Interviewer: The target is a PaaI family thioesterase from Lactobacillaceae: MDLIKYLGIETIELTAQKVRLRLAVTPQVSQPAGLVHGGINCVLAETAASLGASYQLDKNQQAVGSQINTSHLCAVRQGWLWVQATPVRQGRRQEVWIARTYQKSPAETTSLSTVTLSIINST

The starting nanobody, numbered sequentially along its chain, is: QVQLVQSGGGLVQAGGSLRLSCAASVRDFSDYLLGWYRQAPGKQRELVADIITPDNTRYADSGKGRFTISRDNAKNTVYLQMNRLKPEDTAVYYCHALNLFNAADKAWGQGTQVTVSS

In silico complex, binder last:
Amino acid sequence: MDLIKYLGIETIELTAQKVRLRLAVTPQVSQPAGLVHGGINCVLAETAASLGASYQLDKNQQAVGSQINTSHLCAVRQGWLWVQATPVRQGRRQEVWIARTYQKSPAETTSLSTVTLSIINST
Amino acid sequence: QVQLVQSGGGLVQAGGSLRLSCAASVRDFSDYLLGWYRQAPGKQRELVADIITPDNTRYADSGKGRFTISRDNAKNTVYLQMNRLKPEDTAVYYCHALNLFNAADKAWGQGTQVTVSS
Repeated sequence: MDLIKYLGIETIELTAQKVRLRLAVTPQVSQPAGLVHGGINCVLAETAASLGASYQLDKNQQAVGSQINTSHLCAVRQGWLWVQATPVRQGRRQEVWIARTYQKSPAETTSLSTVTLSIINST
Repeated sequence: QVQLVQSGGGLVQAGGSLRLSCAASVRDFSDYLLGWYRQAPGKQRELVADIITPDNTRYADSGKGRFTISRDNAKNTVYLQMNRLKPEDTAVYYCHALNLFNAADKAWGQGTQVTVSS
């Protein structure tokens, strides 16, 4: 079982310019104090940016994450945790995406990430 | 990695209908976002429709109300039903697949010509 399936991440919207995912908050994504582990924000951001960057690539191209920077802004305890990712730059060799996690709306951001992906060619 | 083989297409008079098919060679077809794009001469490739589940579909405005995307997971096939075709629907149509659980697993179909005569 891959990590996305294990965490129960659902894809709600996927385009080259916008990606929305969500997961239900369960014990498997929480730390012992009952709050969602901060690393889950990073997984959501990385996954959303990776899907968006890969969406229109040819089969001989790959989007490979090279950097993520995440600011954890609000604690999350229960319910659904969403991510919305949009590109800042979609270059020939590099894409940069901004991802916001939230529970109610993207404007009420619970974490903010910048994700950099390298676009590489395979044979 | 997913491979896609398209069928359907051809020449049809305005007002007519066509059904495009795209078969995937995969084990877990339900893991994929499936879509249809088109490209007319001198224009950029544009989305026509895509589908994650029967309840999660998206349509471009140009074909909304006339085009229907569907998938048959038992046959590993995605369809585009195009009704009331217009000459401006003339384009090469491409199917597309992306594994929602492995973004490296993606493909485009070979393309099929749809020509709508007036």

Designer: All structures and binding effects here are computed rather than measured, so they may be mistaken.

Interviewer: The first step is Thr53Ser, in the binder's CDR2, where the threonine has no lasting contact with the target. Is the variant predicted to bind less well than the starting design?

Designer: No, about as well. Serine makes no lasting contact either, so the missing methyl group probably matters little. The starting design remains the running best.

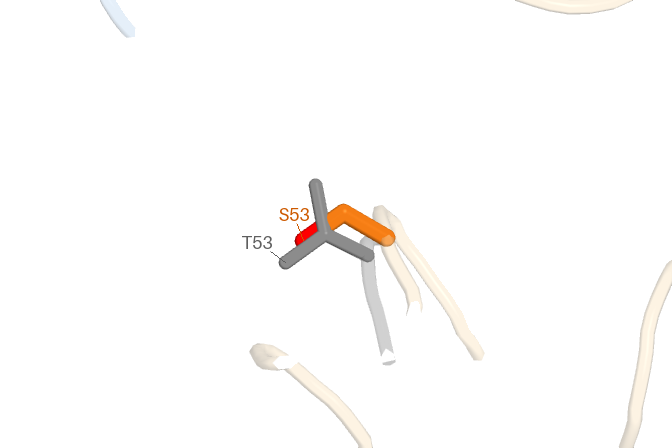
Thr53Ser, with no target residue near enough to draw; close-ups show old side chains in gray, new ones in orange and target residues in blue. Here and below, any dashes link polar atoms that lie close in one sampled model; the discussion ignores those that don't recur across predictions.

Interviewer: Next is Asn56Leu + Phe101Trp. The binder's Asn56, in CDR2, hydrogen-bonds to the backbone of target Ile12, and its Phe101, in CDR3, rests against target Ile4 and Lys5. Does the pair improve the modelled fit?

Designer: No, predicted binding worsens greatly, and the pair is dropped. No reliable binding arrangement emerges. Tryptophan may be too bulky beside that target helix, but this step cannot separate the two mutations.

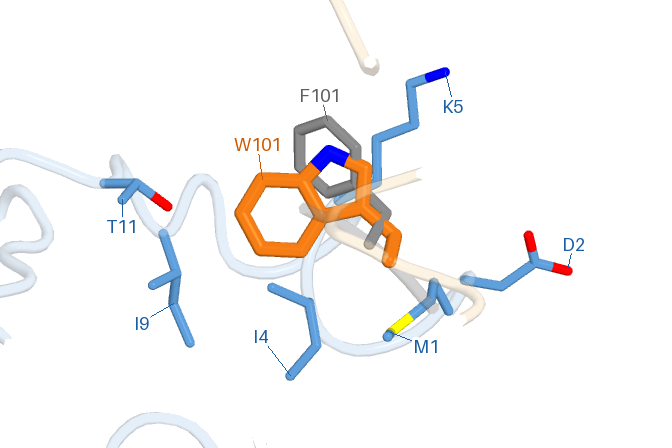
Phe101Trp, with target residues including Ile4, Lys5 and Thr11.

Interviewer: Asp50Gly + Asn56Asp changes two CDR2 residues that hydrogen-bond to the target, at Tyr55 and the Ile12 backbone respectively. Is it a predicted improvement or a regression?

Designer: A regression, so it is not kept. Gly50 loses contact, Asp56 only grazes target Ile12, and the binder's Arg58 loses its own bond to target Tyr55. Weakening this polar network probably costs binding, though either mutation could be responsible.

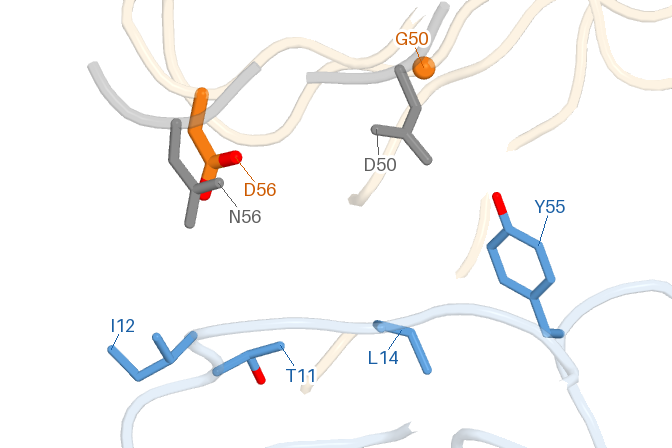
Asp50Gly + Asn56Asp, with target Thr11, Ile12, Leu14 and Tyr55.

Interviewer: The binder's Leu33, in CDR1, lies against target Leu14 and Tyr55, and its Ile52, in CDR2, against target Thr11. Is Leu33Lys + Ile52Gly expected to bind better, worse or the same?

Designer: Worse, and the running best stands. Lys33 touches the same residues, but Gly52 loses contact. The binder's Tyr37 stops packing against target Tyr55, and its Asn56 and Arg58 lose their hydrogen bonds. Adding charge to a greasy patch while removing a nonpolar side chain plausibly unsettles the neighbours.

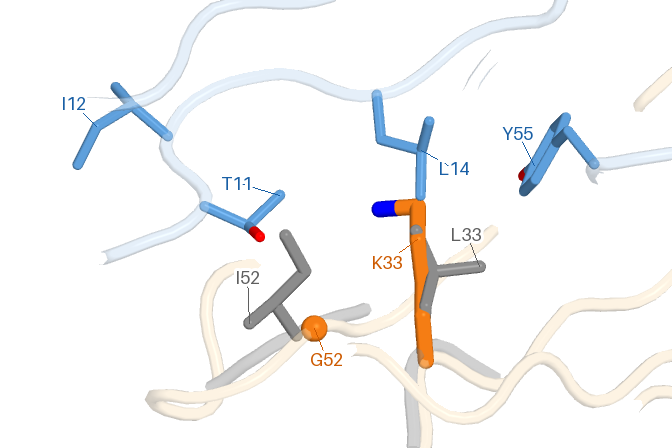
Leu33Lys + Ile52Gly, with target Thr11, Ile12, Leu14 and Tyr55.

Interviewer: Asp31Trp replaces a CDR1 residue that forms a salt bridge with target Lys5. Is this variant predicted to bind less well?

Designer: Yes, far less well, so Asp31 stays. Tryptophan leans on target Lys5, and the binder's Leu98 gains contact with target Leu51, but neither seems to make up for the lost charge pairing.

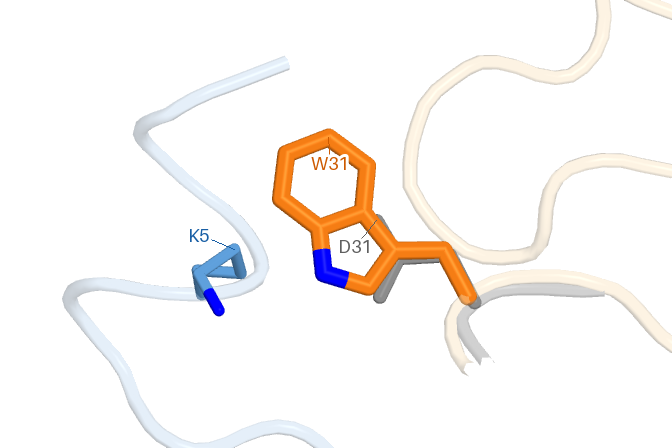
Asp31Trp, with target Lys5.

Interviewer: In CDR3, the binder's Lys106 touches target Ser54 and Leu57 and hydrogen-bonds to the backbone of target Gln61. Does Lys106Gln improve the modelled fit?

Designer: No, predicted binding worsens, and it is set aside. Glutamine bonds instead to the backbone of target Ser54 and Gln56. The binder's Tyr37 gains contacts with target Gln56, but its packing against target Tyr55 is lost, as are the bonds from binder Asp50 and His96 to that tyrosine. The new contacts apparently do not repay those losses.

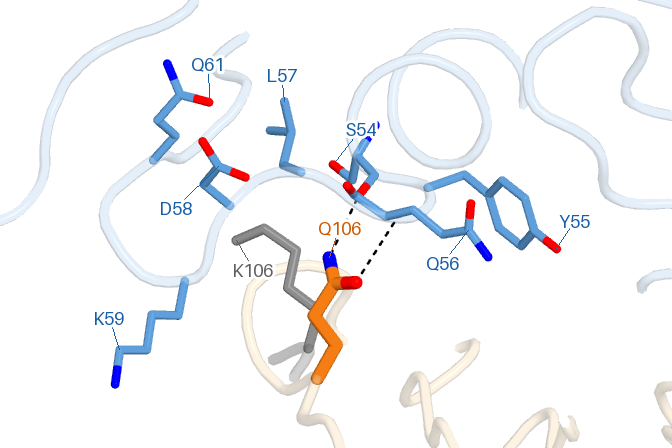
Lys106Gln, with target residues including Ser54, Gln56, Leu57 and Gln61.

Interviewer: Thr53Ser + Arg58Asn pairs the noncontacting CDR2 position with the binder's Arg58, which touches target Thr15 and hydrogen-bonds to target Tyr55. Is the prediction an improvement or a regression?

Designer: Neither; it performs on par, and the running best is unchanged. Neither new residue holds a contact, which suggests that arginine's interactions bring little net benefit.

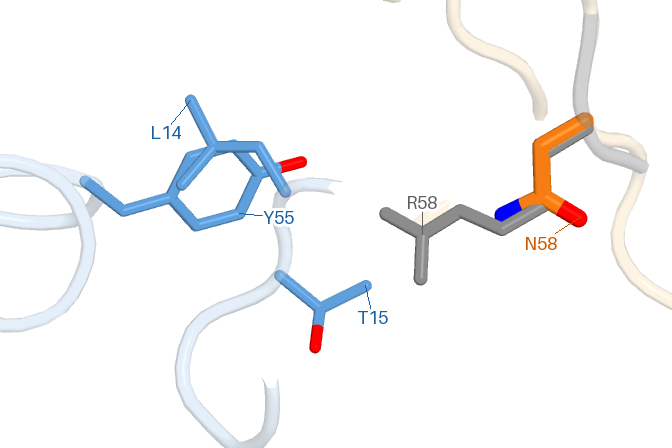
Arg58Asn, with target Leu14, Thr15 and Tyr55.

Interviewer: Lys106Asn again replaces the binder lysine that reaches target Ser54, Leu57 and Gln61. Is predicted binding better, worse or the same?

Designer: Much worse, so it is discarded. The complex has no dependable structure to inspect. Asparagine, like glutamine, may lack the reach and nonpolar surface this spot needs.

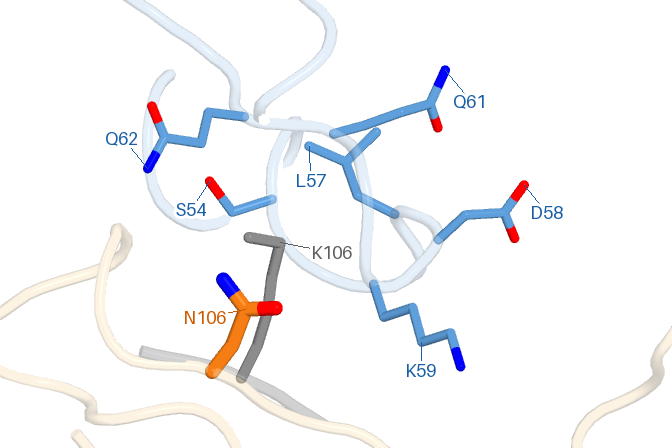
Lys106Asn, with target residues including Ser54, Leu57 and Gln61.

Interviewer: Phe101Ser + Lys106Phe changes that same lysine, along with the CDR3 ring resting on target Ile4 and Lys5. Is the variant expected to bind less well?

Designer: No, it is predicted to bind better and becomes the running best. Phe106 lies against target Leu57 and Asp58, while Ser101 still touches target Lys5. The binder's Asp31, Leu98 and Ala103 gain packing with target Lys5, Leu51 and Ser50 respectively, although its Leu33, Tyr37 and His96 lose packing with target Tyr55. A ring may suit the target's loop, and a smaller residue at 101 may let CDR3 settle, but the credit belongs to the pair.

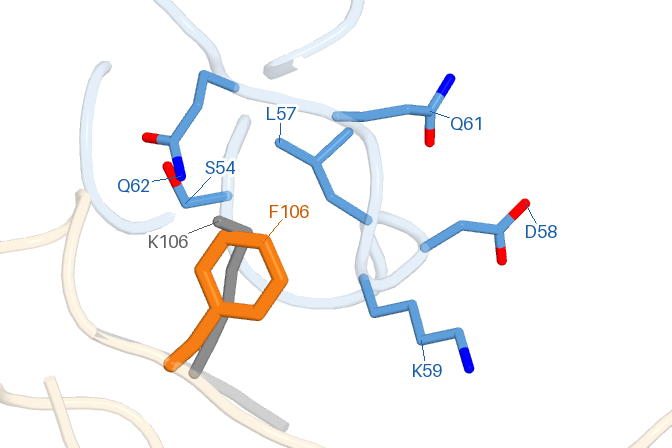
Lys106Phe, with target residues including Leu57 and Asp58.

Interviewer: The binder's His96, in CDR3, hydrogen-bonds to the backbone of target Tyr55. Does His96Leu improve the modelled fit?

Designer: No, predicted binding falls sharply, and histidine stays. The binder has no convincing placement. Leucine's side chain cannot hydrogen-bond, so that link is probably an important anchor.

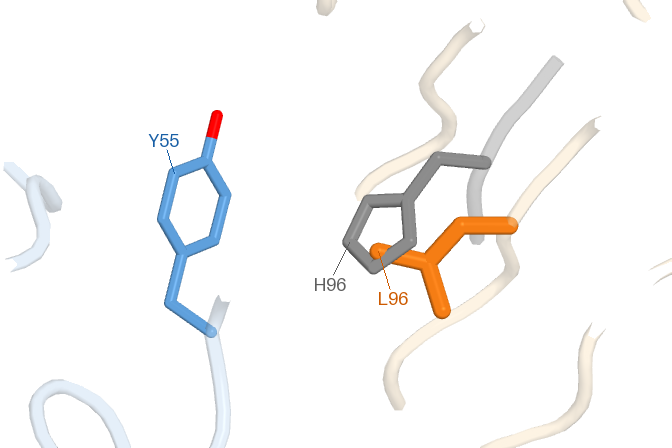
His96Leu, with target Tyr55.

Interviewer: Thr53Ser comes up on the current running best, where the binder's threonine still has no stable contact. Is it a predicted improvement or a regression?

Designer: Neither, and it is not carried forward. Serine again stays clear of the target, which likely explains the tie.

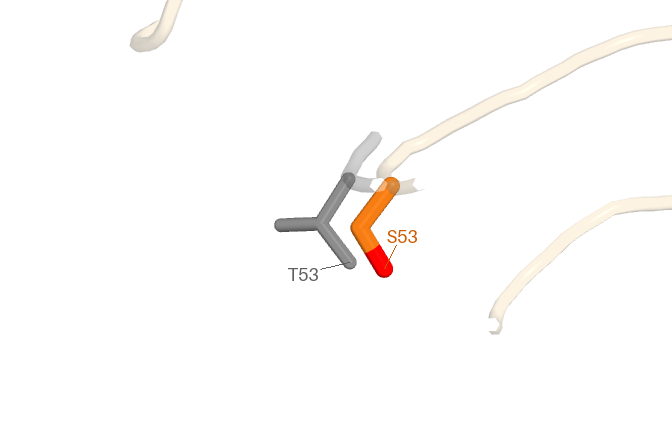
Thr53Ser, with no target residue close enough to show.

Interviewer: Now comes Asp55Ser + Asn56Leu, in CDR2. The binder's Asp55 has no lasting contact, and its Asn56 bonds to the backbone of target Ile12. Is predicted binding better, worse or the same?

Designer: Better, and this becomes the running best. Ser55 remains out of contact, while Leu56 nestles against target Ile12. Nonpolar packing may serve better than the hydrogen bond, though removing aspartate's charge could also help. This casts suspicion on Phe101Trp in the second step, although the background was different.

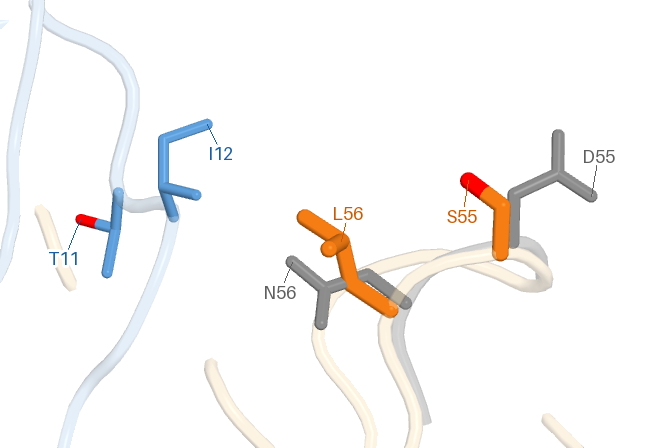
Asp55Ser + Asn56Leu, with target Thr11 and Ile12.

Interviewer: The binder's Asp31 packs and pairs with target Lys5, close to the like-charged target Asp2, and its Leu56 sits against target Ile12. Is Asp31Gly + Leu56Val predicted to bind less well?

Designer: Yes, less well, so both are dropped. Gly31 loses contact, and the shorter Val56 hardly reaches target Ile12. The binder's Asp28 takes up a salt bridge with target Lys5, apparently without compensating. Either loss could explain the decline.

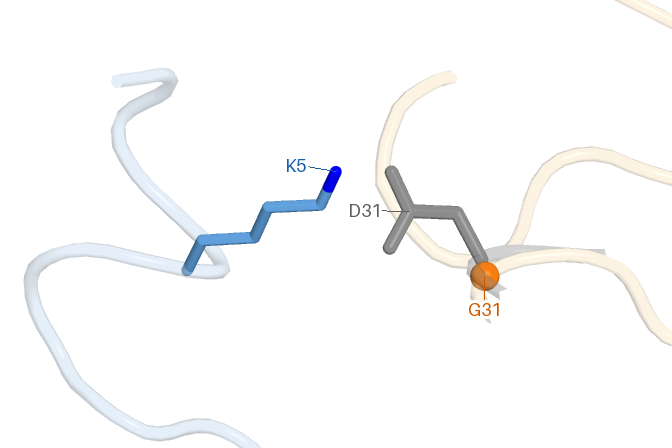
Asp31Gly, with target Lys5.

Interviewer: Asp50Met replaces the CDR2 aspartate that hydrogen-bonds to target Tyr55. Does it improve the modelled fit?

Designer: No, predicted binding is far worse, and Asp50 stays. No trustworthy arrangement is found. Methionine, like glycine earlier, is no substitute for a carboxylate beside a tyrosine hydroxyl, which suggests that this bond matters.

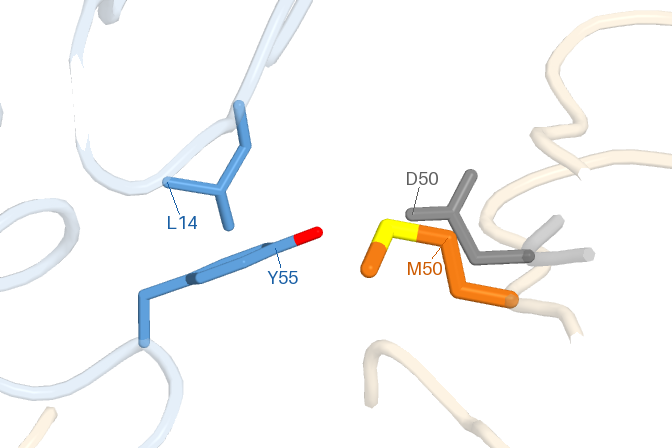
Asp50Met, with target Leu14 and Tyr55.

Interviewer: Arg58Lys keeps the charge of the binder residue that touches target Thr15 and bonds to target Tyr55. Is it a predicted improvement or a regression?

Designer: An improvement, and the new running best. Lysine keeps both contacts and adds a hydrogen bond to the backbone of target Leu14. In the binder's framework, Trp108 gains packing with target Lys59, while Tyr37 loses its bond to target Tyr55. The compact amine may fit where arginine's broad tip brought little benefit.

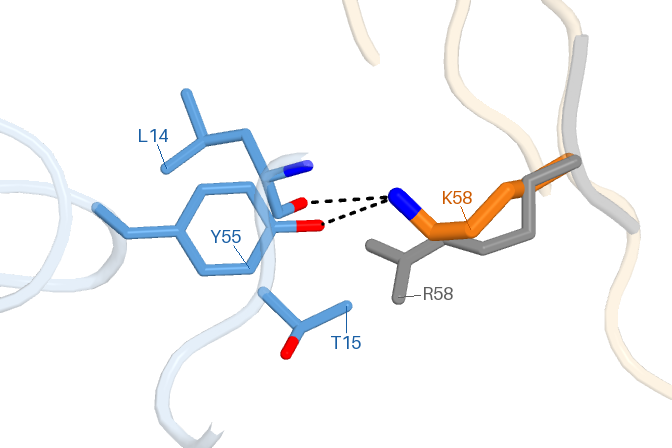
Arg58Lys, with target Leu14, Thr15 and Tyr55.

Interviewer: In the binder's CDR3, Ser101 now touches target Ile4 and Lys5, and Phe106 touches target Leu57 and Asp58. Is Ser101Lys + Phe106Thr expected to bind better, worse or the same?

Designer: Far worse, so it is not kept. The binder's position becomes uncertain. Lys101 might repel target Lys5, and threonine might be too small to replace the ring, but their effects cannot be separated.

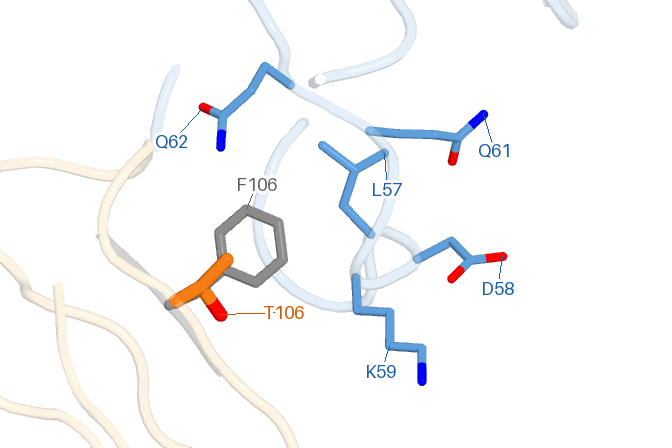
Phe106Thr, laid onto the earlier design's pose, with target residues including Leu57 and Asp58.

Interviewer: Which design is best overall?

Designer: The one carrying Asp55Ser + Asn56Leu + Arg58Lys + Phe101Ser + Lys106Phe. It has a confidently modelled interface and is predicted to bind far better than the start: QVQLVQSGGGLVQAGGSLRLSCAASVRDFSDYLLGWYRQAPGKQRELVADIITPSLTKYADSGKGRFTISRDNAKNTVYLQMNRLKPEDTAVYYCHALNLSNAADFAWGQGTQVTVSS

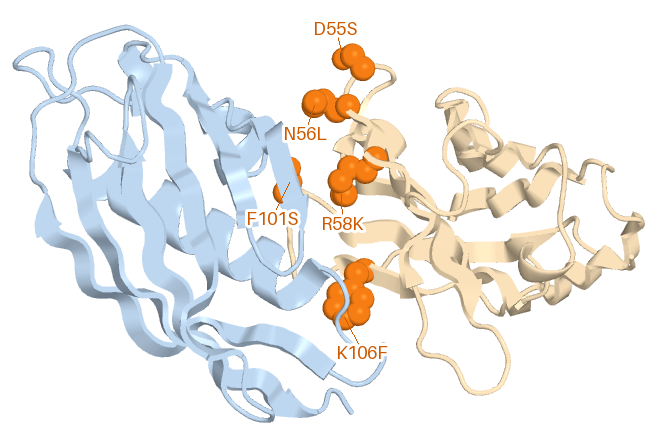
The whole final complex, with the target in pale blue, the binder in pale orange and side chains that differ from the start as orange spheres.

Interviewer: What does this target want from a binder?

Designer: The predictions favor hydrogen-bonding partners around target Tyr55: aspartate at binder position 50, histidine at 96 and lysine at 58, which also reaches the backbone of target Leu14. They favor an acidic residue at binder position 31, facing target Lys5.

Around these, they favor nonpolar packing, with the binder's Leu33 against target Leu14 and Tyr55, its Ile52 against target Thr11, and its Leu56 against target Ile12. In CDR3, they favor a small residue at 101 together with phenylalanine at 106, beside target Leu57 and Asp58. The support for these packing choices comes from paired mutations, so each alone is less certain.

The predictions argue against nonpolar replacements at binder positions 31, 50 and 96, against shorter polar side chains at 106 and, more tentatively, against tryptophan or lysine at 101. At binder position 53, threonine and serine appear to serve equally well.